# Nanobody substitutions against an HPt domain-containing protein

The target was an HPt domain-containing protein from an unclassified Christiangramia.

Target sequence, possibly a single domain of the protein: MLKSPNLDYIKQLSGGDKDFERKIITIIKKELPVEIQSYKKNISAREFEKAAENIHKIKHKIGIFQMEEAYKLAIDYEEALREKEDRYKEKFEIYLGQLKSFVESCEI

Starting nanobody, numbered sequentially rather than by an antibody scheme: QVQLQESGGGLVQPGGSLRLSCAASGTRDIIYFMGWYRQAPGKERELVASIFSSGDTAYAESVEGRFTISRDNVKNTLYLQMNSLKPEDTAMYYCRDLEERSWGQGTQVTVSS

Modelled complex:
Amino acid sequence: MLKSPNLDYIKQLSGGDKDFERKIITIIKKELPVEIQSYKKNISAREFEKAAENIHKIKHKIGIFQMEEAYKLAIDYEEALREKEDRYKEKFEIYLGQLKSFVESCEI
Amino acid sequence: QVQLQESGGGLVQPGGSLRLSCAASGTRDIIYFMGWYRQAPGKERELVASIFSSGDTAYAESVEGRFTISRDNVKNTLYLQMNSLKPEDTAMYYCRDLEERSWGQGTQVTVSS
Repeated sequence: MLKSPNLDYIKQLSGGDKDFERKIITIIKKELPVEIQSYKKNISAREFEKAAENIHKIKHKIGIFQMEEAYKLAIDYEEALREKEDRYKEKFEIYLGQLKSFVESCEI
Repeated sequence: QVQLQESGGGLVQPGGSLRLSCAASGTRDIIYFMGWYRQAPGKERELVASIFSSGDTAYAESVEGRFTISRDNVKNTLYLQMNSLKPEDTAMYYCRDLEERSWGQGTQVTVSS
């Protein structure tokens, strides 16, 4: 079953400091669209090594929001891209949409 | 696996400055999401500064404006510049890879009061 993205780890990191939590979320809200745009550019141009670097960065955010199934897929997708294969693309992009929606919904 | 070695701690007077260093070795993941924690005697560890893949930084309110986190990807080293030090900053300071959740040995900062 898919794990729902959540803020539990970010709350742990910030130790109850709500301003700090908001600053972390604000930075993620700023970074994620840029990383997604770069990924989409690189995968459409079949720049697979650059796309793998994009997945590596996005994987950190998947992990921060505790999307365990997506994280496992991201590991496999990153490896496939470094071997110049894109076979996990469709499934990964479903999870990416879920991550994008969750991050957009986070209140500051 | 990331191996982390903190250094640069010491004894300073209030108002003084220190720069902590964290030498990292191991996986390339160290350069994406790093932070500095501190633990004062009898208190829980707290994250005081973090740096993200973009280079953007976030600070706990208690240190904002006084501490600056930075990294050098060529040297694979994380820094914490601590200015305007207060007795309340006295703690063991740890760098940490926030995704892998590993801890170093720490470096002691003591601000005389």

All structures and outcomes here were computed, and none has been tested in the laboratory.

## F52P

The substitution F52P, in CDR2, was predicted to weaken binding greatly. The binder's Phe52 had rested against Ile24 and Ile27 on a target helix, whereas the proline mutant could not be placed reliably on the target. Proline offers much less nonpolar surface and restricts the backbone, and either effect could have been responsible. The starting design remained the current lead.

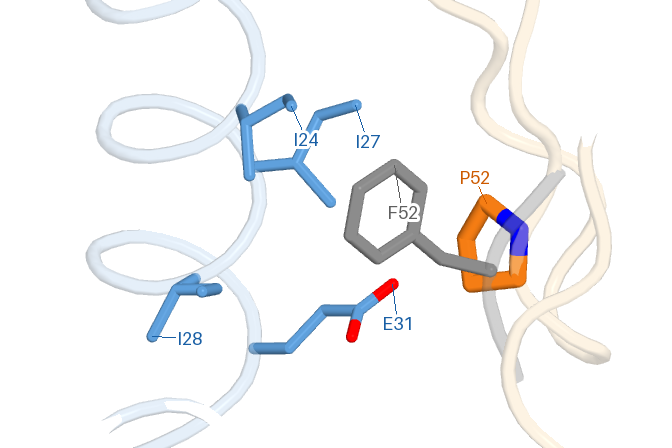
F52P beside target Ile24, Ile27, Ile28 and Glu31, with the old side chain in gray, the new one in orange and target residues in blue. These views use one predicted model apiece and draw its polar contacts as dashes; the text follows the consensus of the predictions, so the two can differ.

## F33V

With F33V, in CDR1, the mutant ranked higher and became the current lead. Phe33 had contacted the target's Leu13 and Ile64, while the smaller valine only grazed Ile64. Next door, the binder's Tyr32 left target His56 and Lys57, gaining hydrogen bonds to Glu31 and Lys61 and contact with Ile64. The benefit may have come from this resettling of the tyrosine, which outweighed the lost packing.

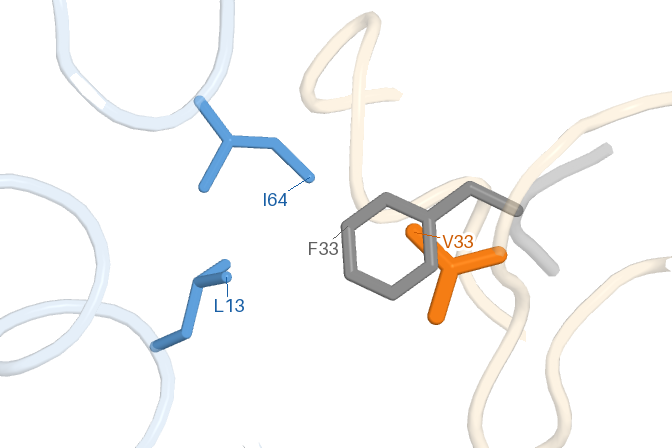
F33V with target Leu13 and Ile64.

## E99I

E99I, in CDR3, was inferior to the current lead by the score and was set aside. Glu99 had both touched and hydrogen-bonded to the target's His60. Isoleucine kept the touch and reached target Ile64, but could not supply the bond. Elsewhere, the binder's Tyr37 lost its hydrogen bond to the backbone of target Leu13, and binder Ser50 and Phe52 parted from target Phe20 and Ile28, respectively. In this background, the added nonpolar contact apparently did not cover the losses.

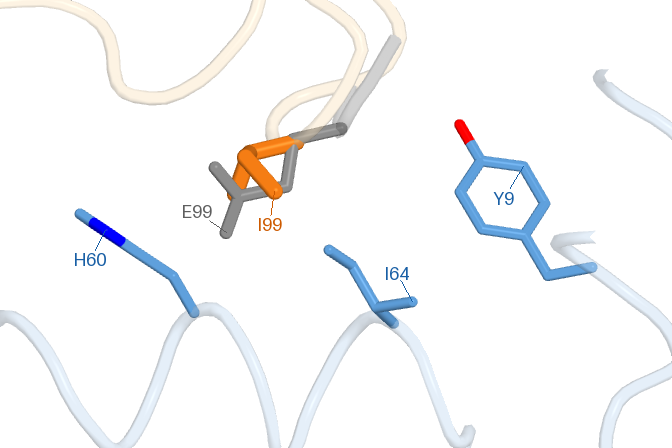
E99I among target Tyr9, His60 and Ile64.

## E99S

A large drop in predicted binding followed E99S. Serine only brushed the target's His60 and Ile64, and it did not retain the glutamate's hydrogen bond to His60. CDR1 picked up some contacts, but the binder's Phe52 again left target Ile28. Serine was probably too short to engage the histidine well.

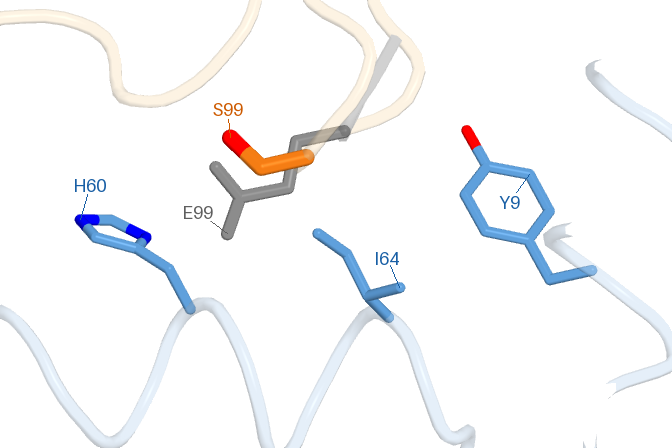
E99S and the surrounding target residues Tyr9, His60 and Ile64.

## E100T

The E100T mutant ranked lower than the current lead. Neither glutamate nor threonine at this CDR3 position made lasting contact with the target. The binder's Glu99 gained a hydrogen bond to target Tyr71, while Phe52 lost target Ile28 and the backbone of binder Tyr59 lost its bond to target Lys23. Any effect was presumably indirect, and the contacts did not reveal its origin.

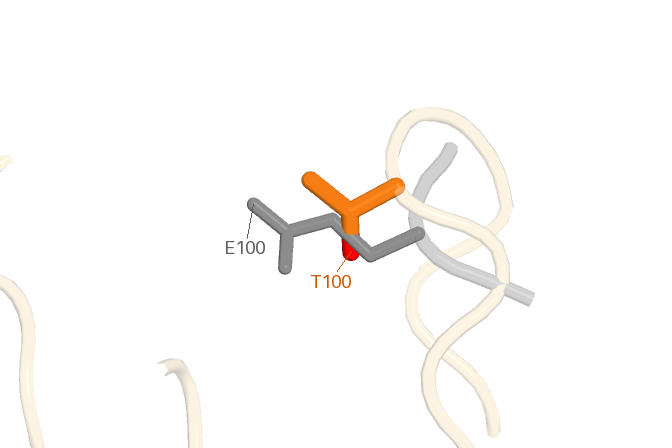
E100T, with no target residue near enough to be drawn.

## F52M

F52M was far inferior by the score. In the current lead, Phe52 lay against the target's Ile27 and Ile28, but with methionine no dependable binding mode emerged. Methionine is nonpolar and fairly large, so hydrophobicity alone seemed insufficient. The flat, rigid ring probably fitted these isoleucines in a way that a flexible chain could not.

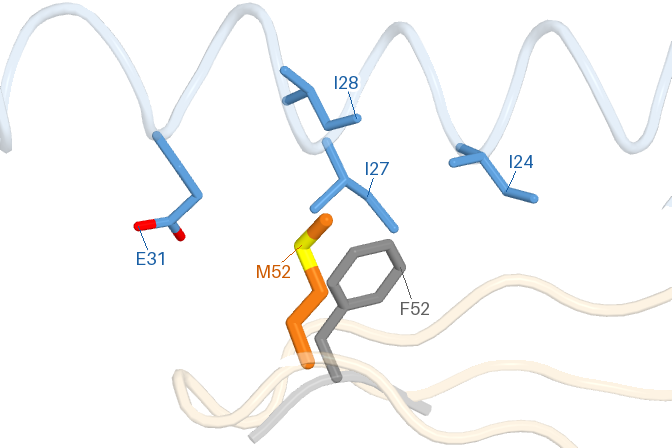
F52M facing target Ile24, Ile27, Ile28 and Glu31.

## R96G

Predicted binding weakened with R96G, in CDR3. Arg96 had made only glancing contact with the target's Tyr9 and Leu13, and glycine had no persistent partner. Binder Leu47 regained contact with Leu13, but the hydrogen bonds from binder Tyr37 and Tyr59 to target Leu13 and Lys23 disappeared. The arginine may have supported the surrounding structure, or glycine may have loosened the loop.

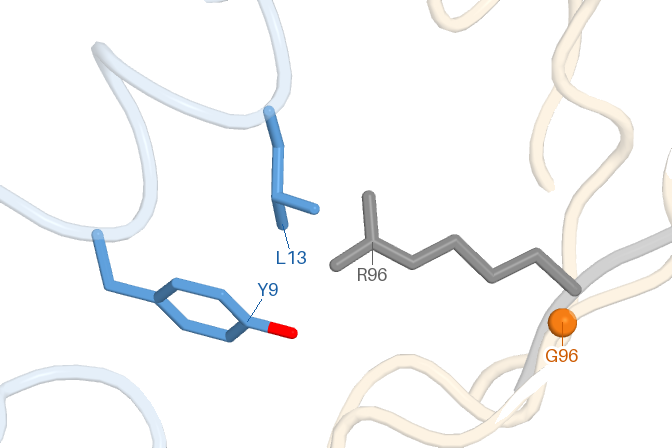
R96G near target Tyr9 and Leu13.

## E99N

E99N ranked far below the current lead. Asparagine stayed against the target's His60 and formed a hydrogen bond to its backbone, in place of the bond made by glutamate. Binder Phe52 once more lost target Ile28. These modest changes did not explain the size of the drop, although asparagine, like serine, may have offered too little reach or nonpolar surface.

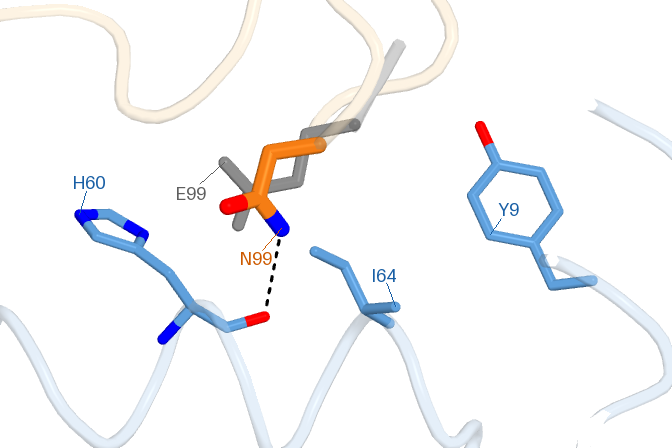
E99N with target Tyr9, His60 and Ile64.

## Y59R

The CDR2 substitution Y59R was predicted to weaken binding. The hydrogen bond from this position to the target's Lys23 survived, since it used the binder's backbone. However, the salt bridge between binder Glu64 and Lys23 was lost, as was the contact of Phe52 with target Ile28. A new positive charge may have competed for the glutamate or repelled the lysine.

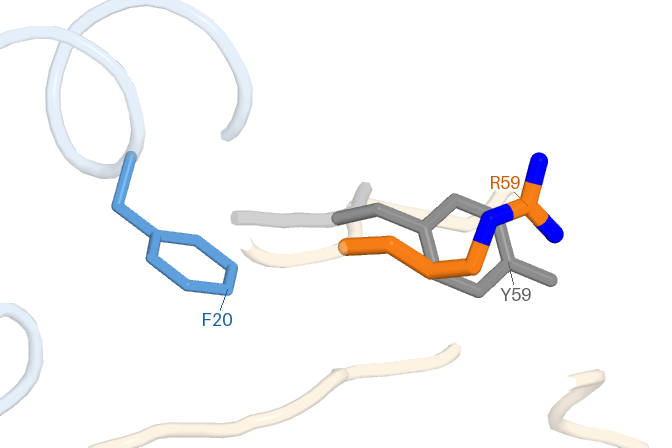
Y59R shown with target Phe20.

## D56Q

D56Q, in CDR2, left the ranking essentially unchanged, and the current lead was kept. Asp56 had touched the target's Ile27 and formed a salt bridge with Lys30, but it also sat near the negatively charged Glu31. Glutamine retained only the Ile27 contact. Removing the charge probably gave up an attraction and a repulsion of similar weight.

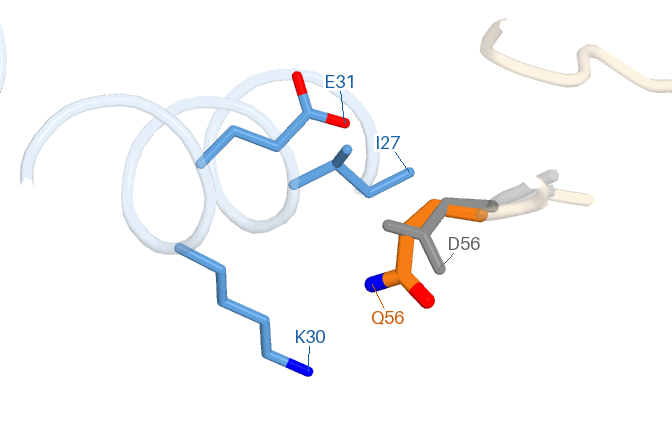
D56Q next to target Ile27, Lys30 and Glu31.

## F52V

The F52V mutant ranked much lower. The contacts of Phe52 with the target's Ile27 and Ile28 gave way to a complex whose arrangement was uncertain. Valine is nonpolar but short, and probably could not span the patch. Together with proline and methionine, it suggested that this site depended on the size and shape of the aromatic ring.

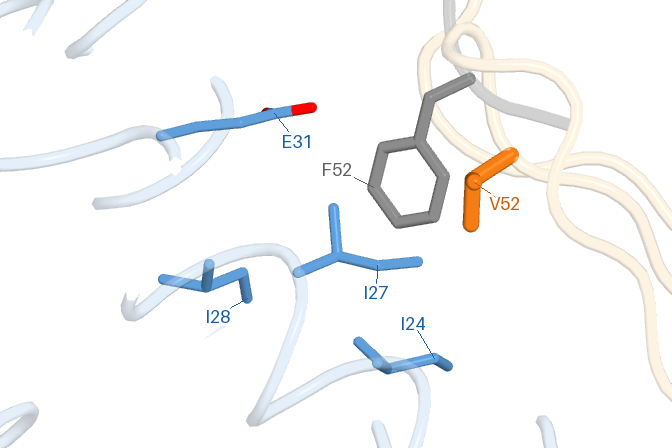
F52V opposite target Ile24, Ile27, Ile28 and Glu31.

## Y32L

Y32L, in CDR1, was predicted to weaken binding sharply. Tyr32 had hydrogen-bonded to the target's Glu31 and Lys61 while lying against His60 and Ile64. Leucine made none of these contacts and met target Ile28 instead, and the backbone bond from binder Tyr59 to target Lys23 also went. This partly polar site seemed to suit tyrosine, which combines a broad ring with a hydroxyl group.

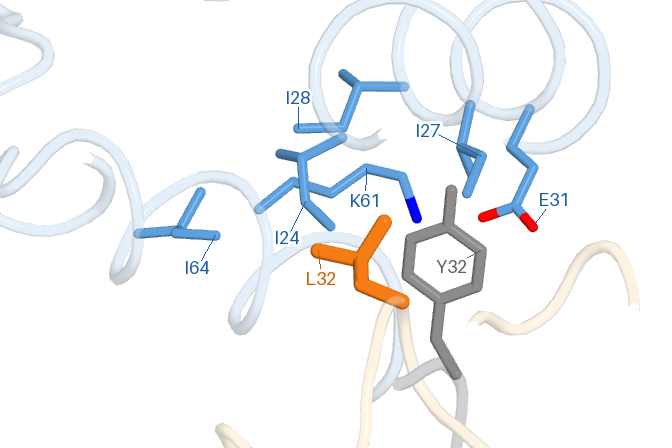
Y32L with target Ile24, Ile27, Ile28, Glu31, Lys61 and Ile64, the old binder laid onto the new pose.

## D56N

D56N was superior by the score and joined F33V in the current lead. Asparagine kept the contact with the target's Ile27 and gave up the salt bridge to Lys30. It also replaced the repulsion from target Glu31 with a hydrogen bond, although binder Tyr32 lost its own bond to that glutamate. Glutamine had removed the same charge without a gain, so the shorter amide's ability to bond to Glu31 was the likely advantage.

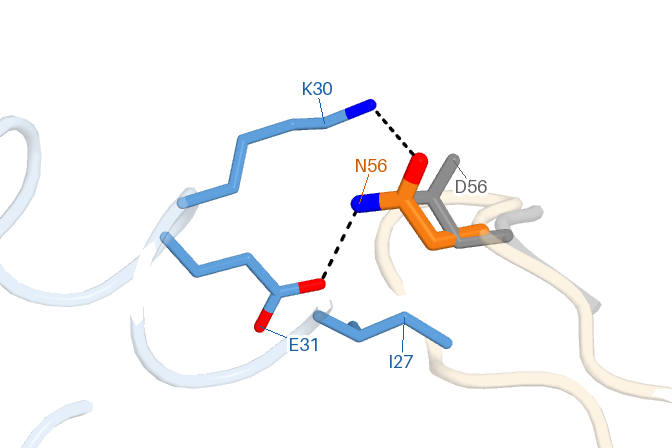
D56N beside target Ile27, Lys30 and Glu31.

## Y32I, S54K, Y59K and E99D

The mutant combining Y32I, S54K, Y59K and E99D ranked far lower. The original residues had hydrogen-bonded to the target's Lys61, Glu31, Lys23 and His60, respectively, and after their replacement no trustworthy complex was obtained. Single substitutions at binder positions 32, 59 and 99 had already fared poorly, but the blame here could not be divided among the four.

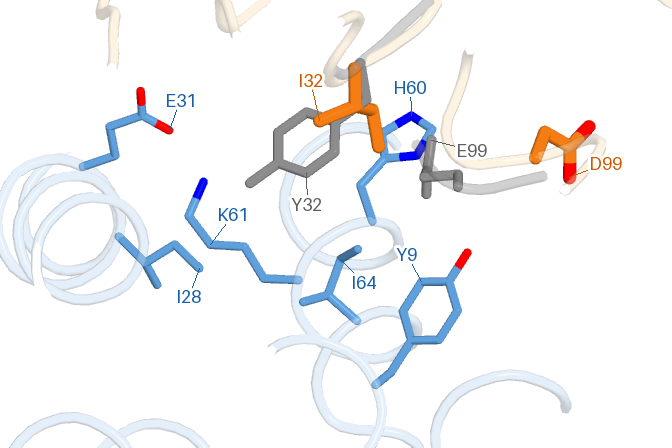
Y32I and E99D with target Tyr9, Ile28, Glu31, His60, Lys61 and Ile64, the mutant laid onto the earlier design's pose.

## D29Y, V33F, T57A and E99I

Together, D29Y, V33F, T57A and E99I were predicted to strengthen binding, and all four passed into the current lead. The restored Phe33 met the target's Ile24 and Ile64, where valine had by then had no regular partner. Ile99 traded the hydrogen bond to target His60 for nonpolar contact with both His60 and Ile64. Tyr29 made no lasting contact, and Ala57, like the threonine before it, only skimmed target Ile27. Binder Tyr32 also settled against target Lys57 and Lys61.

No single substitution could be credited. E99I alone had ranked lower, and Phe33 had earlier been bettered by valine, so their value evidently depended on the rest of the sequence. One possibility is that Phe33 and Ile99 formed a shared nonpolar surface around target Ile64.

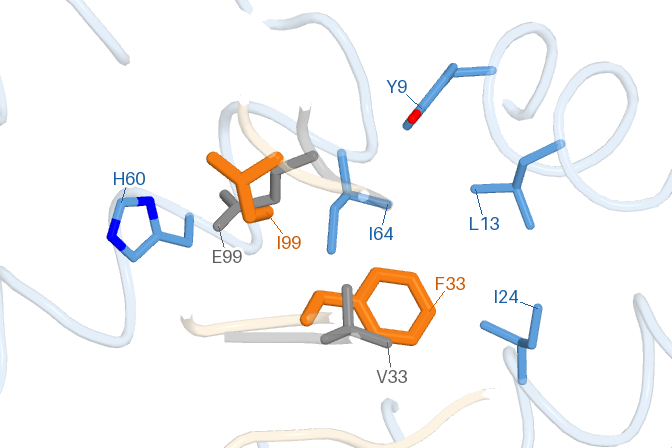
E99I and V33F among target Tyr9, Leu13, Ile24, His60 and Ile64.

## Y32D, S53I, N56D and E100T

A mutant carrying Y32D, S53I, N56D and E100T was markedly inferior by the score. Asp32 hydrogen-bonded to the target's His60 but lacked the tyrosine's contacts with Lys57 and Lys61. Ile53 newly touched Lys57, Asp56 exchanged the bond to target Glu31 for the Lys30 salt bridge, and Thr100 stayed clear of the target. Binder Tyr37 and Ser50 lost their holds on target Leu13 and Phe20. Loss of the Tyr32 ring was a plausible contributor, though it was not isolated.

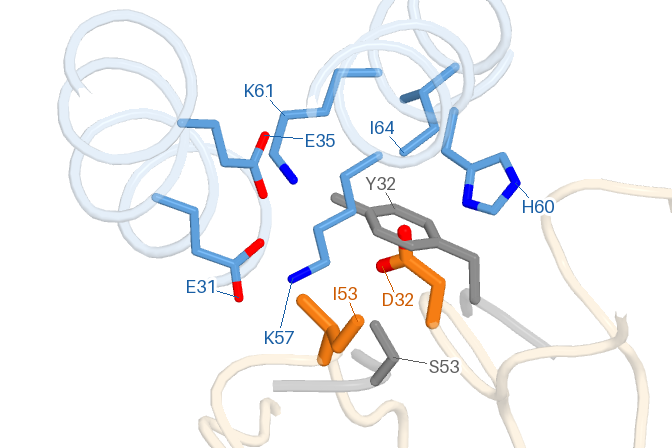
Y32D and S53I with target Glu31, Glu35, Lys57, His60, Lys61 and Ile64.

## R28I, I30P, N56D and E100R

Combining R28I, I30P, N56D and E100R lowered the ranking. Binder positions 28, 30 and 100 had no sustained contact with the target before or after. Asp56 again paired with target Lys30 at the expense of the bond to Glu31. In CDR1, Tyr32 left target Lys61, and Phe33 lost target Ile24 while gaining Leu13. Either the return of aspartate or a reshaping of the loop by proline could have contributed.

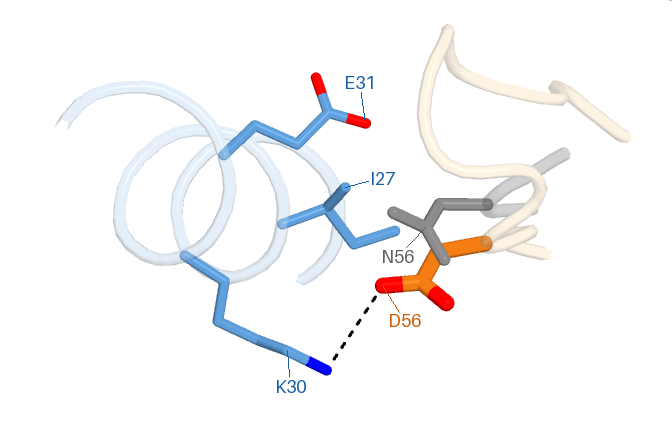
N56D with target Ile27, Lys30 and Glu31.

## L98V

L98V, in CDR3, was predicted to weaken binding substantially. Valine preserved the backbone hydrogen bond to the target's Tyr9 and even added contacts with Tyr9 and Leu13. However, binder Tyr37 lost its bond to the Leu13 backbone, and Tyr32 drew away from target Lys57. Valine branches close to the main chain, and may have shifted the loop enough to disturb the wider fit.

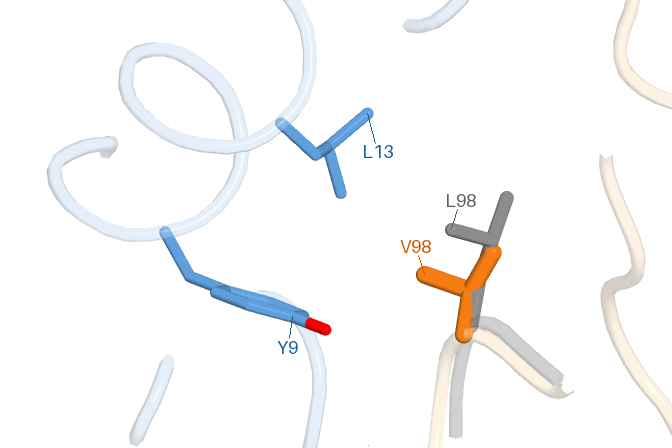
L98V alongside target Tyr9 and Leu13.

## F33I, S54W, Y59W and L98I

The mutant with F33I, S54W, Y59W and L98I ranked far below the current lead. The binder shifted on the target, with Ile33 meeting target Leu13 instead of Ile24 and Ile64. Trp54 lay against target Ile24 and Ile27 without the serine's bond to Glu31, and position 59 lost its backbone bond to target Lys23. Ile98 made the same contacts as valine had, and binder Tyr37 again lost its bond to Leu13. The new bulk may have displaced the binder, but no one substitution could be singled out.

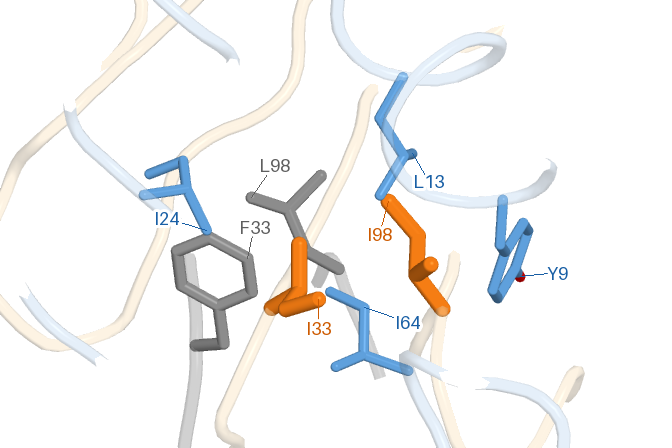
F33I and L98I with target Tyr9, Leu13, Ile24 and Ile64.

## The final design

The best design came from the mutant combining D29Y, V33F, T57A and E99I. It differed from the start by D29Y, D56N, T57A and E99I, with Phe33 restored. It ranked far higher than the starting nanobody, and its interface was predicted with confidence.

Final sequence: QVQLQESGGGLVQPGGSLRLSCAASGTRYIIYFMGWYRQAPGKERELVASIFSSGNAAYAESVEGRFTISRDNVKNTLYLQMNSLKPEDTAMYYCRDLIERSWGQGTQVTVSS

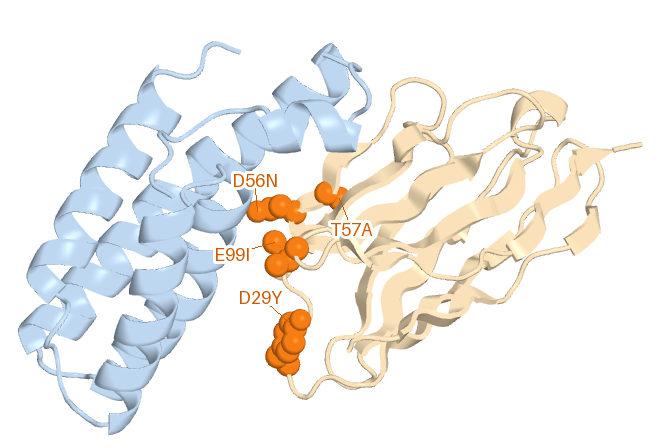
The whole final complex, with the target in pale blue, the binder in pale orange and the side chains that differ from the start as orange spheres.

## What the predictions favor at this target

The predictions favored aromatic residues at two binder positions above all. Phe52 covered the target's Ile24, Ile27 and Ile28, and proline, methionine and valine were all far poorer there. Tyr32 lay along target Lys57, His60 and Lys61 and hydrogen-bonded to the last, and every mutant lacking it ranked much lower.

Near target Glu31, small neutral hydrogen-bonding side chains were favored, with Asn56 preferred to aspartate or glutamine and Ser54 retained beside it. Around target Ile64, the best design used Phe33 and Ile99, but these were favored only as part of a combination. Serine and asparagine at position 99 were strongly disfavored.

The rest of the interface drew on the framework as well as the loops. Binder Leu47, Ser50, Ala58 and Ala60 surrounded target Phe20, while Tyr37 bonded to the backbone of target Leu13. The binder's Tyr59 backbone and Glu64 held target Lys23, and its Leu98 backbone and Arg101 engaged target Tyr9. The predictions argued against arginine at position 59, glycine at 96, threonine at 100 and a side chain branched near the backbone at 98. They also disfavored gaining local contacts at the cost of the Tyr37 hydrogen bond, since every mutant seen to lose it ranked lower.